# A nanobody against the ribosomal silencing factor RsfS

A surface that mixes hydrophobic groups with charged ones poses a double problem: a binder has to cover the first without leaving the second short of polar partners. The site studied here, on the ribosomal silencing factor RsfS from Eubacterium, set aromatic and aliphatic side chains beside glutamates, across strands, loops and a helix. The structures, and whether a change strengthened or weakened binding, were computed predictions, never checked by experiment.

Target sequence: MDLISKIEMISNALEDRKGYDIKKLDVRNVSPMCDAFVIVSGSNKNQLQALCDAVEEVCSDNGIKLKEREGRAESGWILLDYSDIIVHIFSSEMREFYNLDHTWKDASIIA

Starting nanobody: QVQLQESGGGLVQPGGSLRLSCAASGTDFTLLLMGWYRQAPGKERELVASIVSDGRTHYAESVEGRFTISRDNVKNTLYLQMNSLKPEDTAMYYCRDYQYMSWGQGTQVTVSS

Modelled complex:
């Protein structure tokens, strides 16, 4: 499955679970070890976990292996490392704090 | 490729202090987001502290007020000042970079009376 198709599959799973402020960044110009970030917000820790579960389910169903999961819903930041794609699941508070959208502003936006 | 090398771990008594360092090499640009993680035996690796290249920091609740993260952006070197250490802080401590998604090999911190 090509990169854009994986990103759309992940984005659709996040939307189905009411994730919001979904951003997709091409980071190849700033990192040679991964190709894209997918960044999403959730309203509470139960939704953060549901977003995490939805991504893991759709990726597993399509033979896309999780390399590593970092963080917990209780902390407000979950990171899912799929090697070429890194999914960042934030509470709105932690998303504003780290402001990855702005920090990686030189990356290309994927529509 | 980025290579991360931690140092500064060791054995310390409760209430003591240690300063960890992480030297990043193999890049000619500033790493935008770095962090310290730790893993105690039988537990999952957990975020301890993180720092953005513009100086913003975040700490796990269990270490806030006791640990201080800092960095030298010119050298891409990350520090963790650990004060008032507790036995619960015993773990392997790892340096993390979110641009290359790199881990260091870790430095052991042991807090024992």

Residues are numbered sequentially along each chain, without an antibody numbering scheme. Each candidate was made from the parent sequence, meaning the best design up to that point, and was compared with it.

In the starting model, the nanobody's CDR1 lay against target Trp77, Tyr98 and Trp104, and CDR2 met the helix bearing Met94, Phe97 and Tyr98. CDR3 reached from target Trp77 and Leu79 to the loop from Val30 to Met33. Framework residues and binder Arg96 supplied polar partners for target Glu68 and Glu70.

## CDR3 against the strands and the adjoining loop

Y100K gave a large predicted loss. Binder Tyr100 had rested on target Pro32 and Met33, and with lysine no reliable binding pose emerged. A flexible, charged chain was probably a poor substitute for a flat ring on this nonpolar patch.

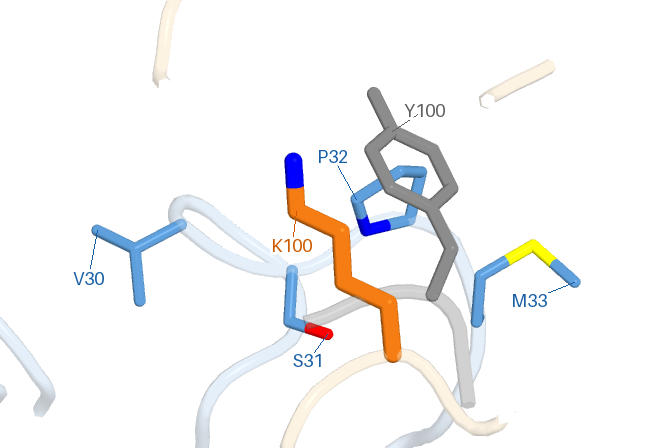
Y100K beside target Val30, Ser31, Pro32 and Met33, with the old side chain in gray, the new one in orange and target residues in blue. These views use one predicted model apiece and draw its polar contacts as dashes; the discussion ignores those that don't recur across predictions.

Y98F was computed to be unfavorable. Binder Tyr98, in CDR3, had packed against target Trp77 and Leu79, whereas the phenylalanine version could not be placed with confidence. Only the hydroxyl had been removed, which suggested a role for that group, although the starting contacts did not show one.

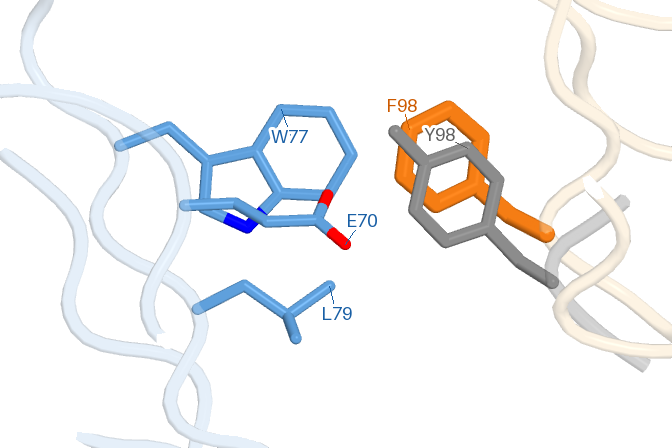
Y98F with target Glu70, Trp77 and Leu79.

For Y98L+Q99N, the predicted effect was about neutral. Binder Leu98 kept target Trp77 but not Leu79. Binder Gln99 had hydrogen-bonded to target Val30 and Ser31, while Asn99 bonded through its backbone to target Trp104. The pose shifted, removing several CDR1 contacts and bringing binder Tyr100 onto target Val30 and Ser31. These exchanges may have cancelled out, and the parent sequence was retained.

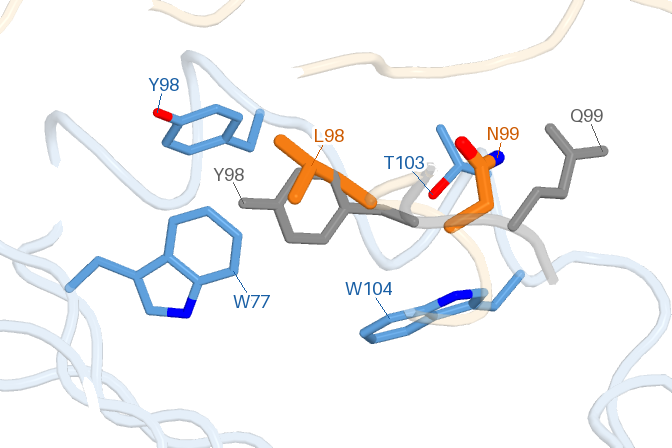
Y98L+Q99N with target Trp77, Tyr98, Thr103 and Trp104, the old binder laid onto the new pose.

Q99H+S102I produced a predicted gain and became the parent sequence. Binder His99 gave up the glutamine's hydrogen bonds and lay against target Pro32, while position 102 made no lasting contact before or after. Binder Tyr98 acquired a hydrogen bond to target Glu70, and binder Met101 reached target Met33 as Tyr100 left it. Binder Arg56 lost its bond to target Thr103. CDR3 may have settled more comfortably, but neither change could be credited alone.

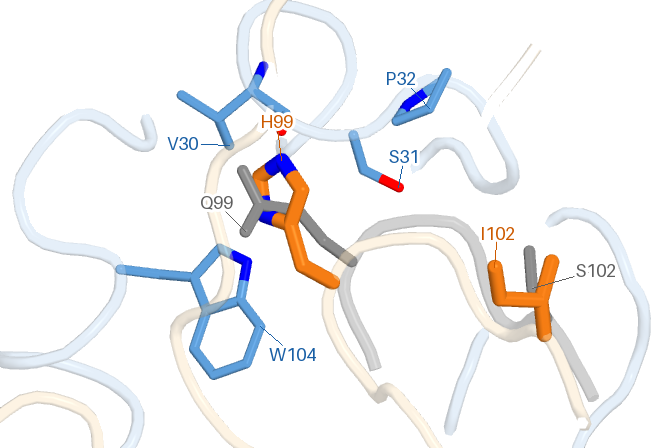
Q99H+S102I near target Val30, Ser31, Pro32 and Trp104.

## CDR1 and the aromatic cluster

With L33Y, the modelled interface deteriorated sharply. Binder Leu33 had fitted among target Trp77, Tyr98 and Trp104, and the tyrosine version found no dependable pose. The space between these rings may have been too tight for another.

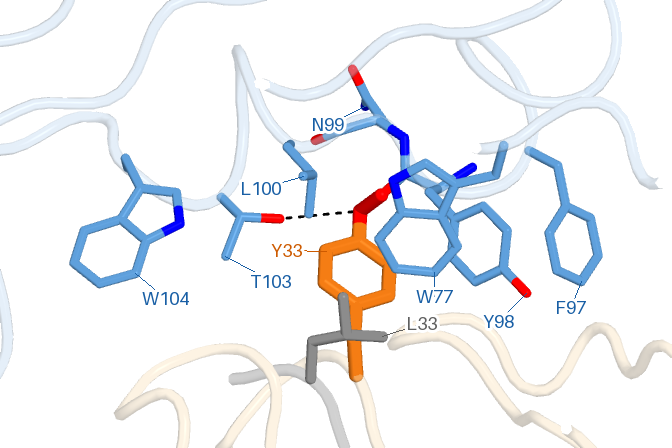
L33Y among target Trp77, Phe97, Tyr98, Leu100 and Trp104.

L33F was computed to be strongly unfavorable. Binder Phe33 still met target Trp77 and Tyr98, but touched Leu100 in place of Trp104. Binder Leu32 also lost target Trp104, and binder Met101 lost target Met33. Since the ring fared badly with or without a hydroxyl, its bulk and shape were the likely difficulty.

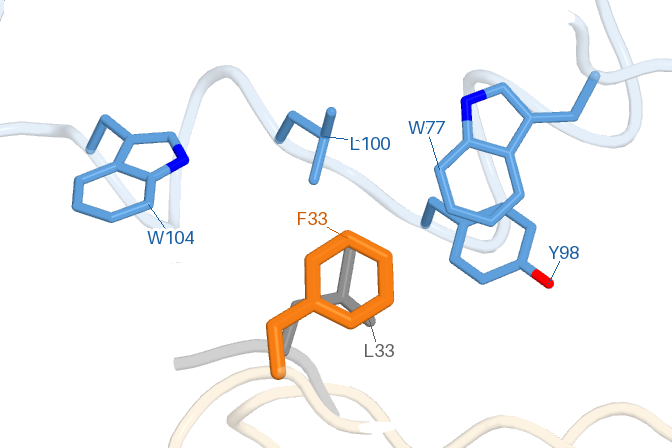
L33F with target Trp77, Tyr98, Leu100 and Trp104.

## CDR3 and CDR2, from the strands to the helix

The predicted effect of Y98G was strongly negative. Glycine removed both the ring that covered target Trp77 and Leu79 and the hydroxyl that bonded to Glu70, and no convincing pose remained. Added backbone flexibility may have compounded the loss.

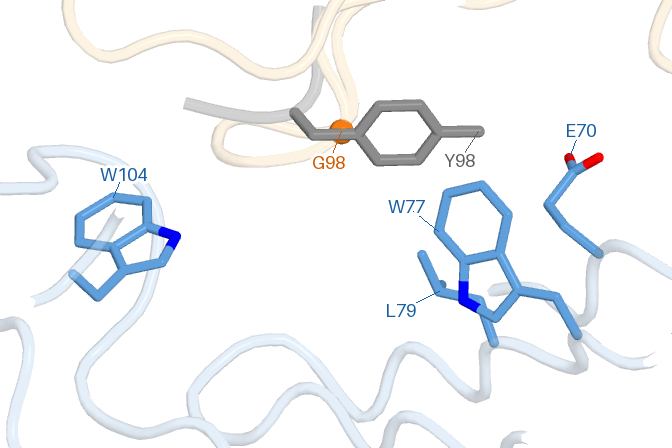
Y98G with target Glu70, Trp77, Leu79 and Trp104.

S50D+Y98W brought a large predicted loss. Binder Ser50, in CDR2, had packed against and hydrogen-bonded to target Tyr98, while binder Tyr98 had engaged target Glu70, Trp77 and Leu79. The candidate yielded no trustworthy pose. Burying a carboxylate against an aromatic ring can be costly, as can enlarging a side chain, and this pair could not separate the two possibilities.

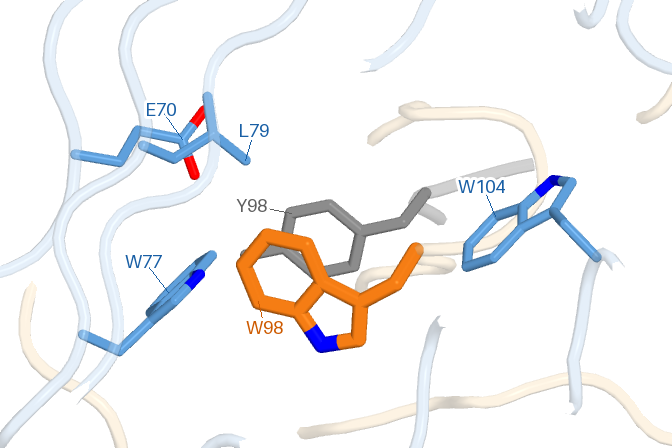
Y98W with target Glu70, Trp77, Leu79 and Trp104.

The modelled interface deteriorated with H99L. Binder Leu99 left target Pro32 to pack against Val30 and Trp104, with a backbone hydrogen bond to Ser31. The bond from binder Tyr98 to target Glu70 disappeared, as did the contact of binder Met101 with target Met33. Histidine therefore seemed useful partly for how it positioned its neighbors.

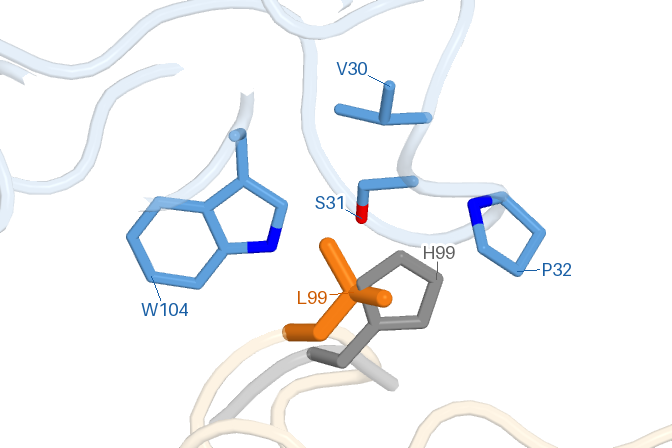
H99L with target Val30, Ser31, Pro32 and Trp104.

M101F was computed to be highly unfavorable. Binder Met101 had lain against target Met33 and Leu79, and phenylalanine left the pose uncertain. Both side chains are hydrophobic, so the methionine's slender, adaptable shape was probably what suited this spot.

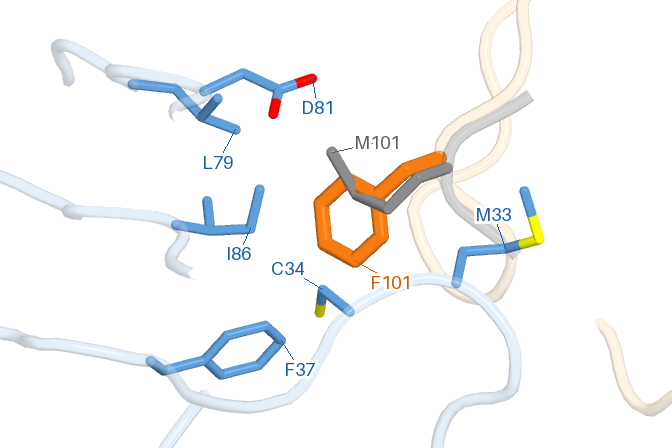
M101F near target Met33, Cys34, Phe37, Leu79, Asp81 and Ile86.

For Y98R, the predicted loss was large. Arginine could in principle have paired with target Glu70, the hydrogen-bond partner of binder Tyr98, but no reliable pose was found. A charged group was presumably a poor cover for target Trp77 and Leu79, particularly with binder Arg96 already close by.

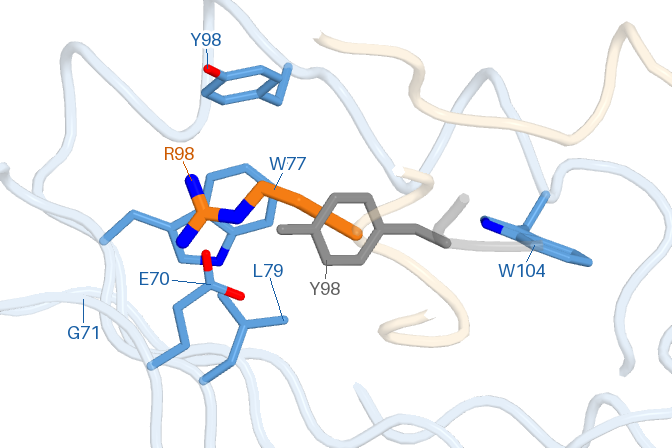
Y98R with target Glu70, Gly71, Trp77, Leu79, Tyr98 and Trp104.

H58Y+H99Q had a negative predicted effect. Binder Tyr58, in CDR2, packed against target Met94 and Phe97 just as histidine had. Binder Gln99 left target Pro32 and recovered its hydrogen bonds to Val30 and Ser31. As with H99L, binder Tyr98 lost target Glu70 and binder Met101 lost target Met33. That pattern pointed toward position 99, although binder Val52 also lost target Phe97 and H58Y may have contributed.

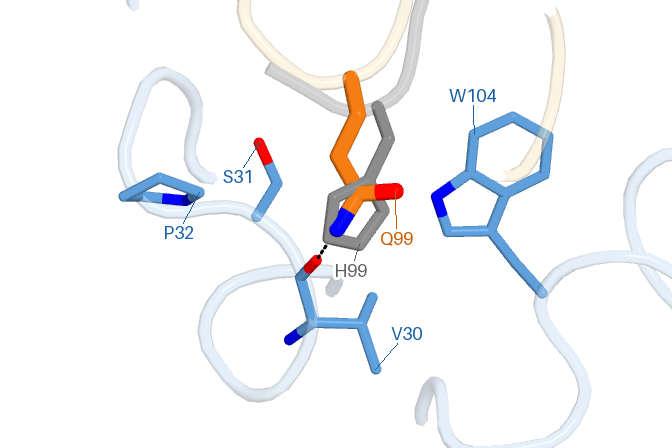
H99Q with target Val30, Ser31, Pro32 and Trp104.

## Around Thr103, Trp104 and Trp77 of the target

S53T made the modelled interface deteriorate markedly. Binder Ser53, in CDR2, had only grazed target Thr103, and threonine made no persistent contact. Elsewhere, binder Leu32, Leu33 and Met101 lost target Trp104, Trp77 and Met33, respectively. The added methyl group may have disturbed the loop, but the local contacts did not explain so large an effect.

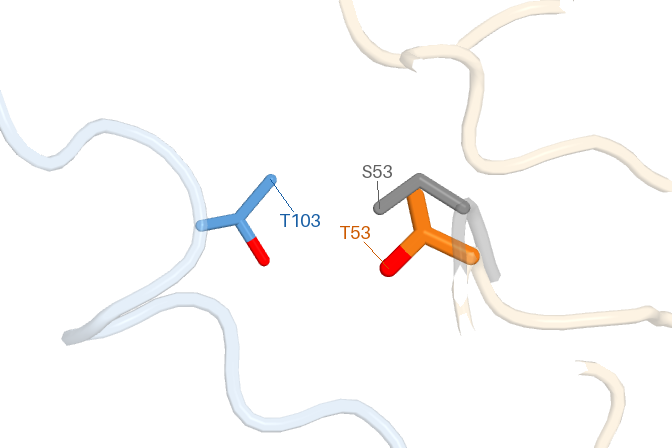
S53T beside target Thr103.

Y98I led to a large predicted loss. Binder Tyr98 had joined target Glu70, Trp77 and Leu79, whereas isoleucine gave no credible pose. Its short, branched side chain could not donate a hydrogen bond and probably covered the strands poorly. Leucine had been tolerated here, but only alongside Q99N and in a shifted pose.

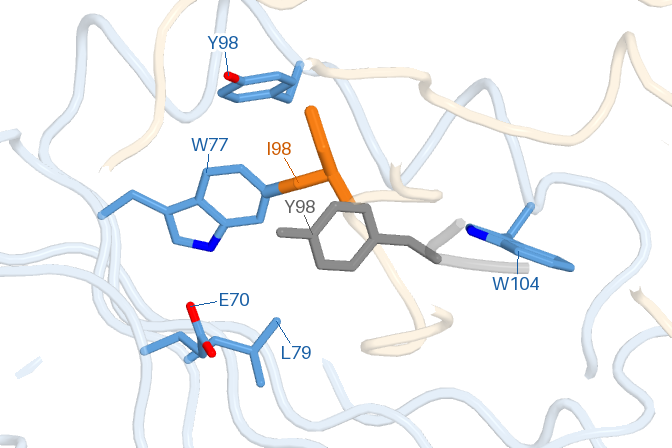
Y98I with target Glu70, Trp77, Leu79, Tyr98 and Trp104.

L32F was computed to be favorable and was carried forward. In the parent sequence, binder Leu32 of CDR1 had touched only target Trp104, whereas Phe32 spread across Leu100, Thr103 and Trp104. Binder Val52 also met target Tyr98, though it had done so in several poorer candidates too. The broader coverage of the target loop was the more plausible source of the gain.

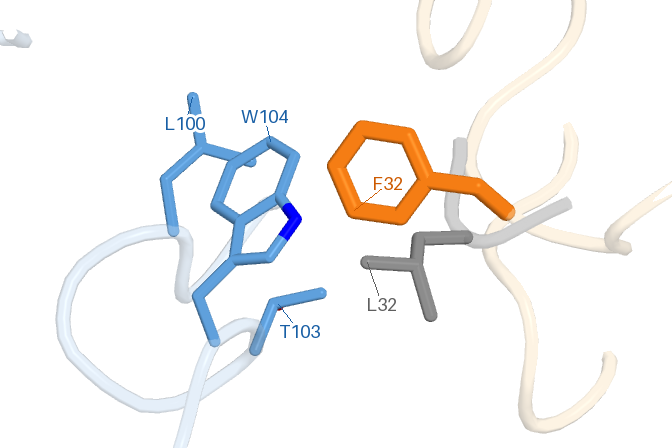
L32F with target Leu100, Thr103 and Trp104.

With Y98W, the modelled interface improved, and the change was kept. Like tyrosine, binder Trp98 hydrogen-bonded to target Glu70 and packed against Trp77, though it no longer touched Leu79. Binder Arg96 gained a salt bridge to target Glu68, while binder Leu33 lost target Trp77. The indole probably suited the site by combining a broad aromatic face with a hydrogen-bond donor. This cast suspicion on S50D in the earlier pair, although that parent sequence had lacked Phe32.

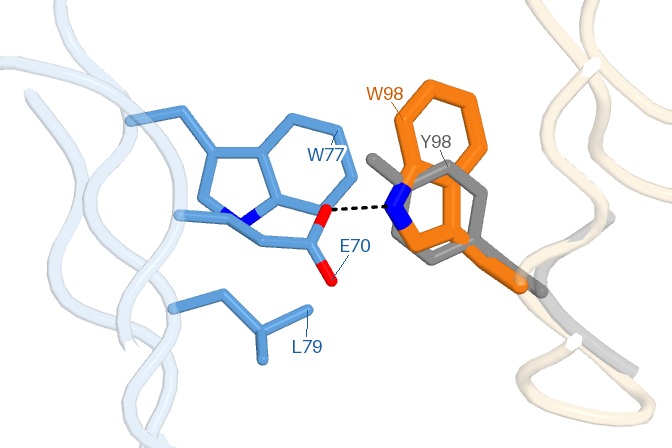
Y98W with target Glu70, Trp77 and Leu79.

## The whole interface

The best design carried L32F+Y98W+Q99H+S102I. It showed a large predicted gain over the starting nanobody, and its interface was modelled with moderate confidence.

Final nanobody: QVQLQESGGGLVQPGGSLRLSCAASGTDFTLFLMGWYRQAPGKERELVASIVSDGRTHYAESVEGRFTISRDNVKNTLYLQMNSLKPEDTAMYYCRDWHYMIWGQGTQVTVSS

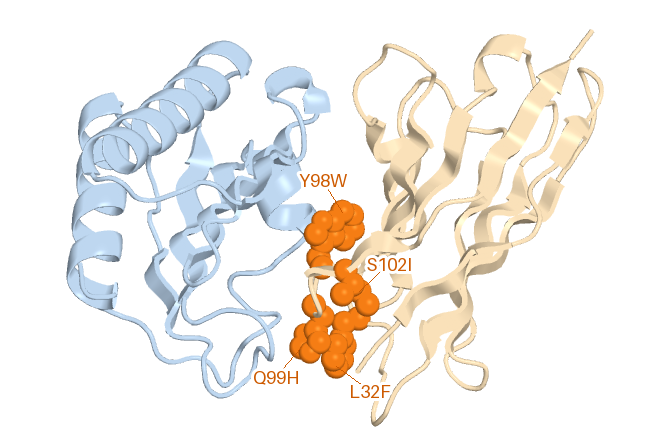
The final complex, with the target in pale blue, the binder in pale orange and the side chains that differ from the start as orange spheres.

The predictions favored an aromatic hydrogen-bond donor at binder position 98, tryptophan or else tyrosine, to serve target Trp77 and Glu70 together. Around it, binder Tyr37, Arg45, Arg96 and Trp103 provided polar partners for the target glutamates, while Ser50, Val52, Arg56 and His58 met the target helix. Along the loop around target Pro32, the models preferred histidine at binder 99, tyrosine over lysine at 100 and flexible methionine at 101. In CDR1 they favored phenylalanine at 32 but the smaller leucine at 33. The value of Ile102 was never isolated.

The computed results argued against rings at binder 33 and 101, threonine at 53, leucine at 99, and glycine, isoleucine, arginine or phenylalanine at 98. Aspartate at 50 and glutamine at 99 were also suspect, though only on the evidence of paired changes.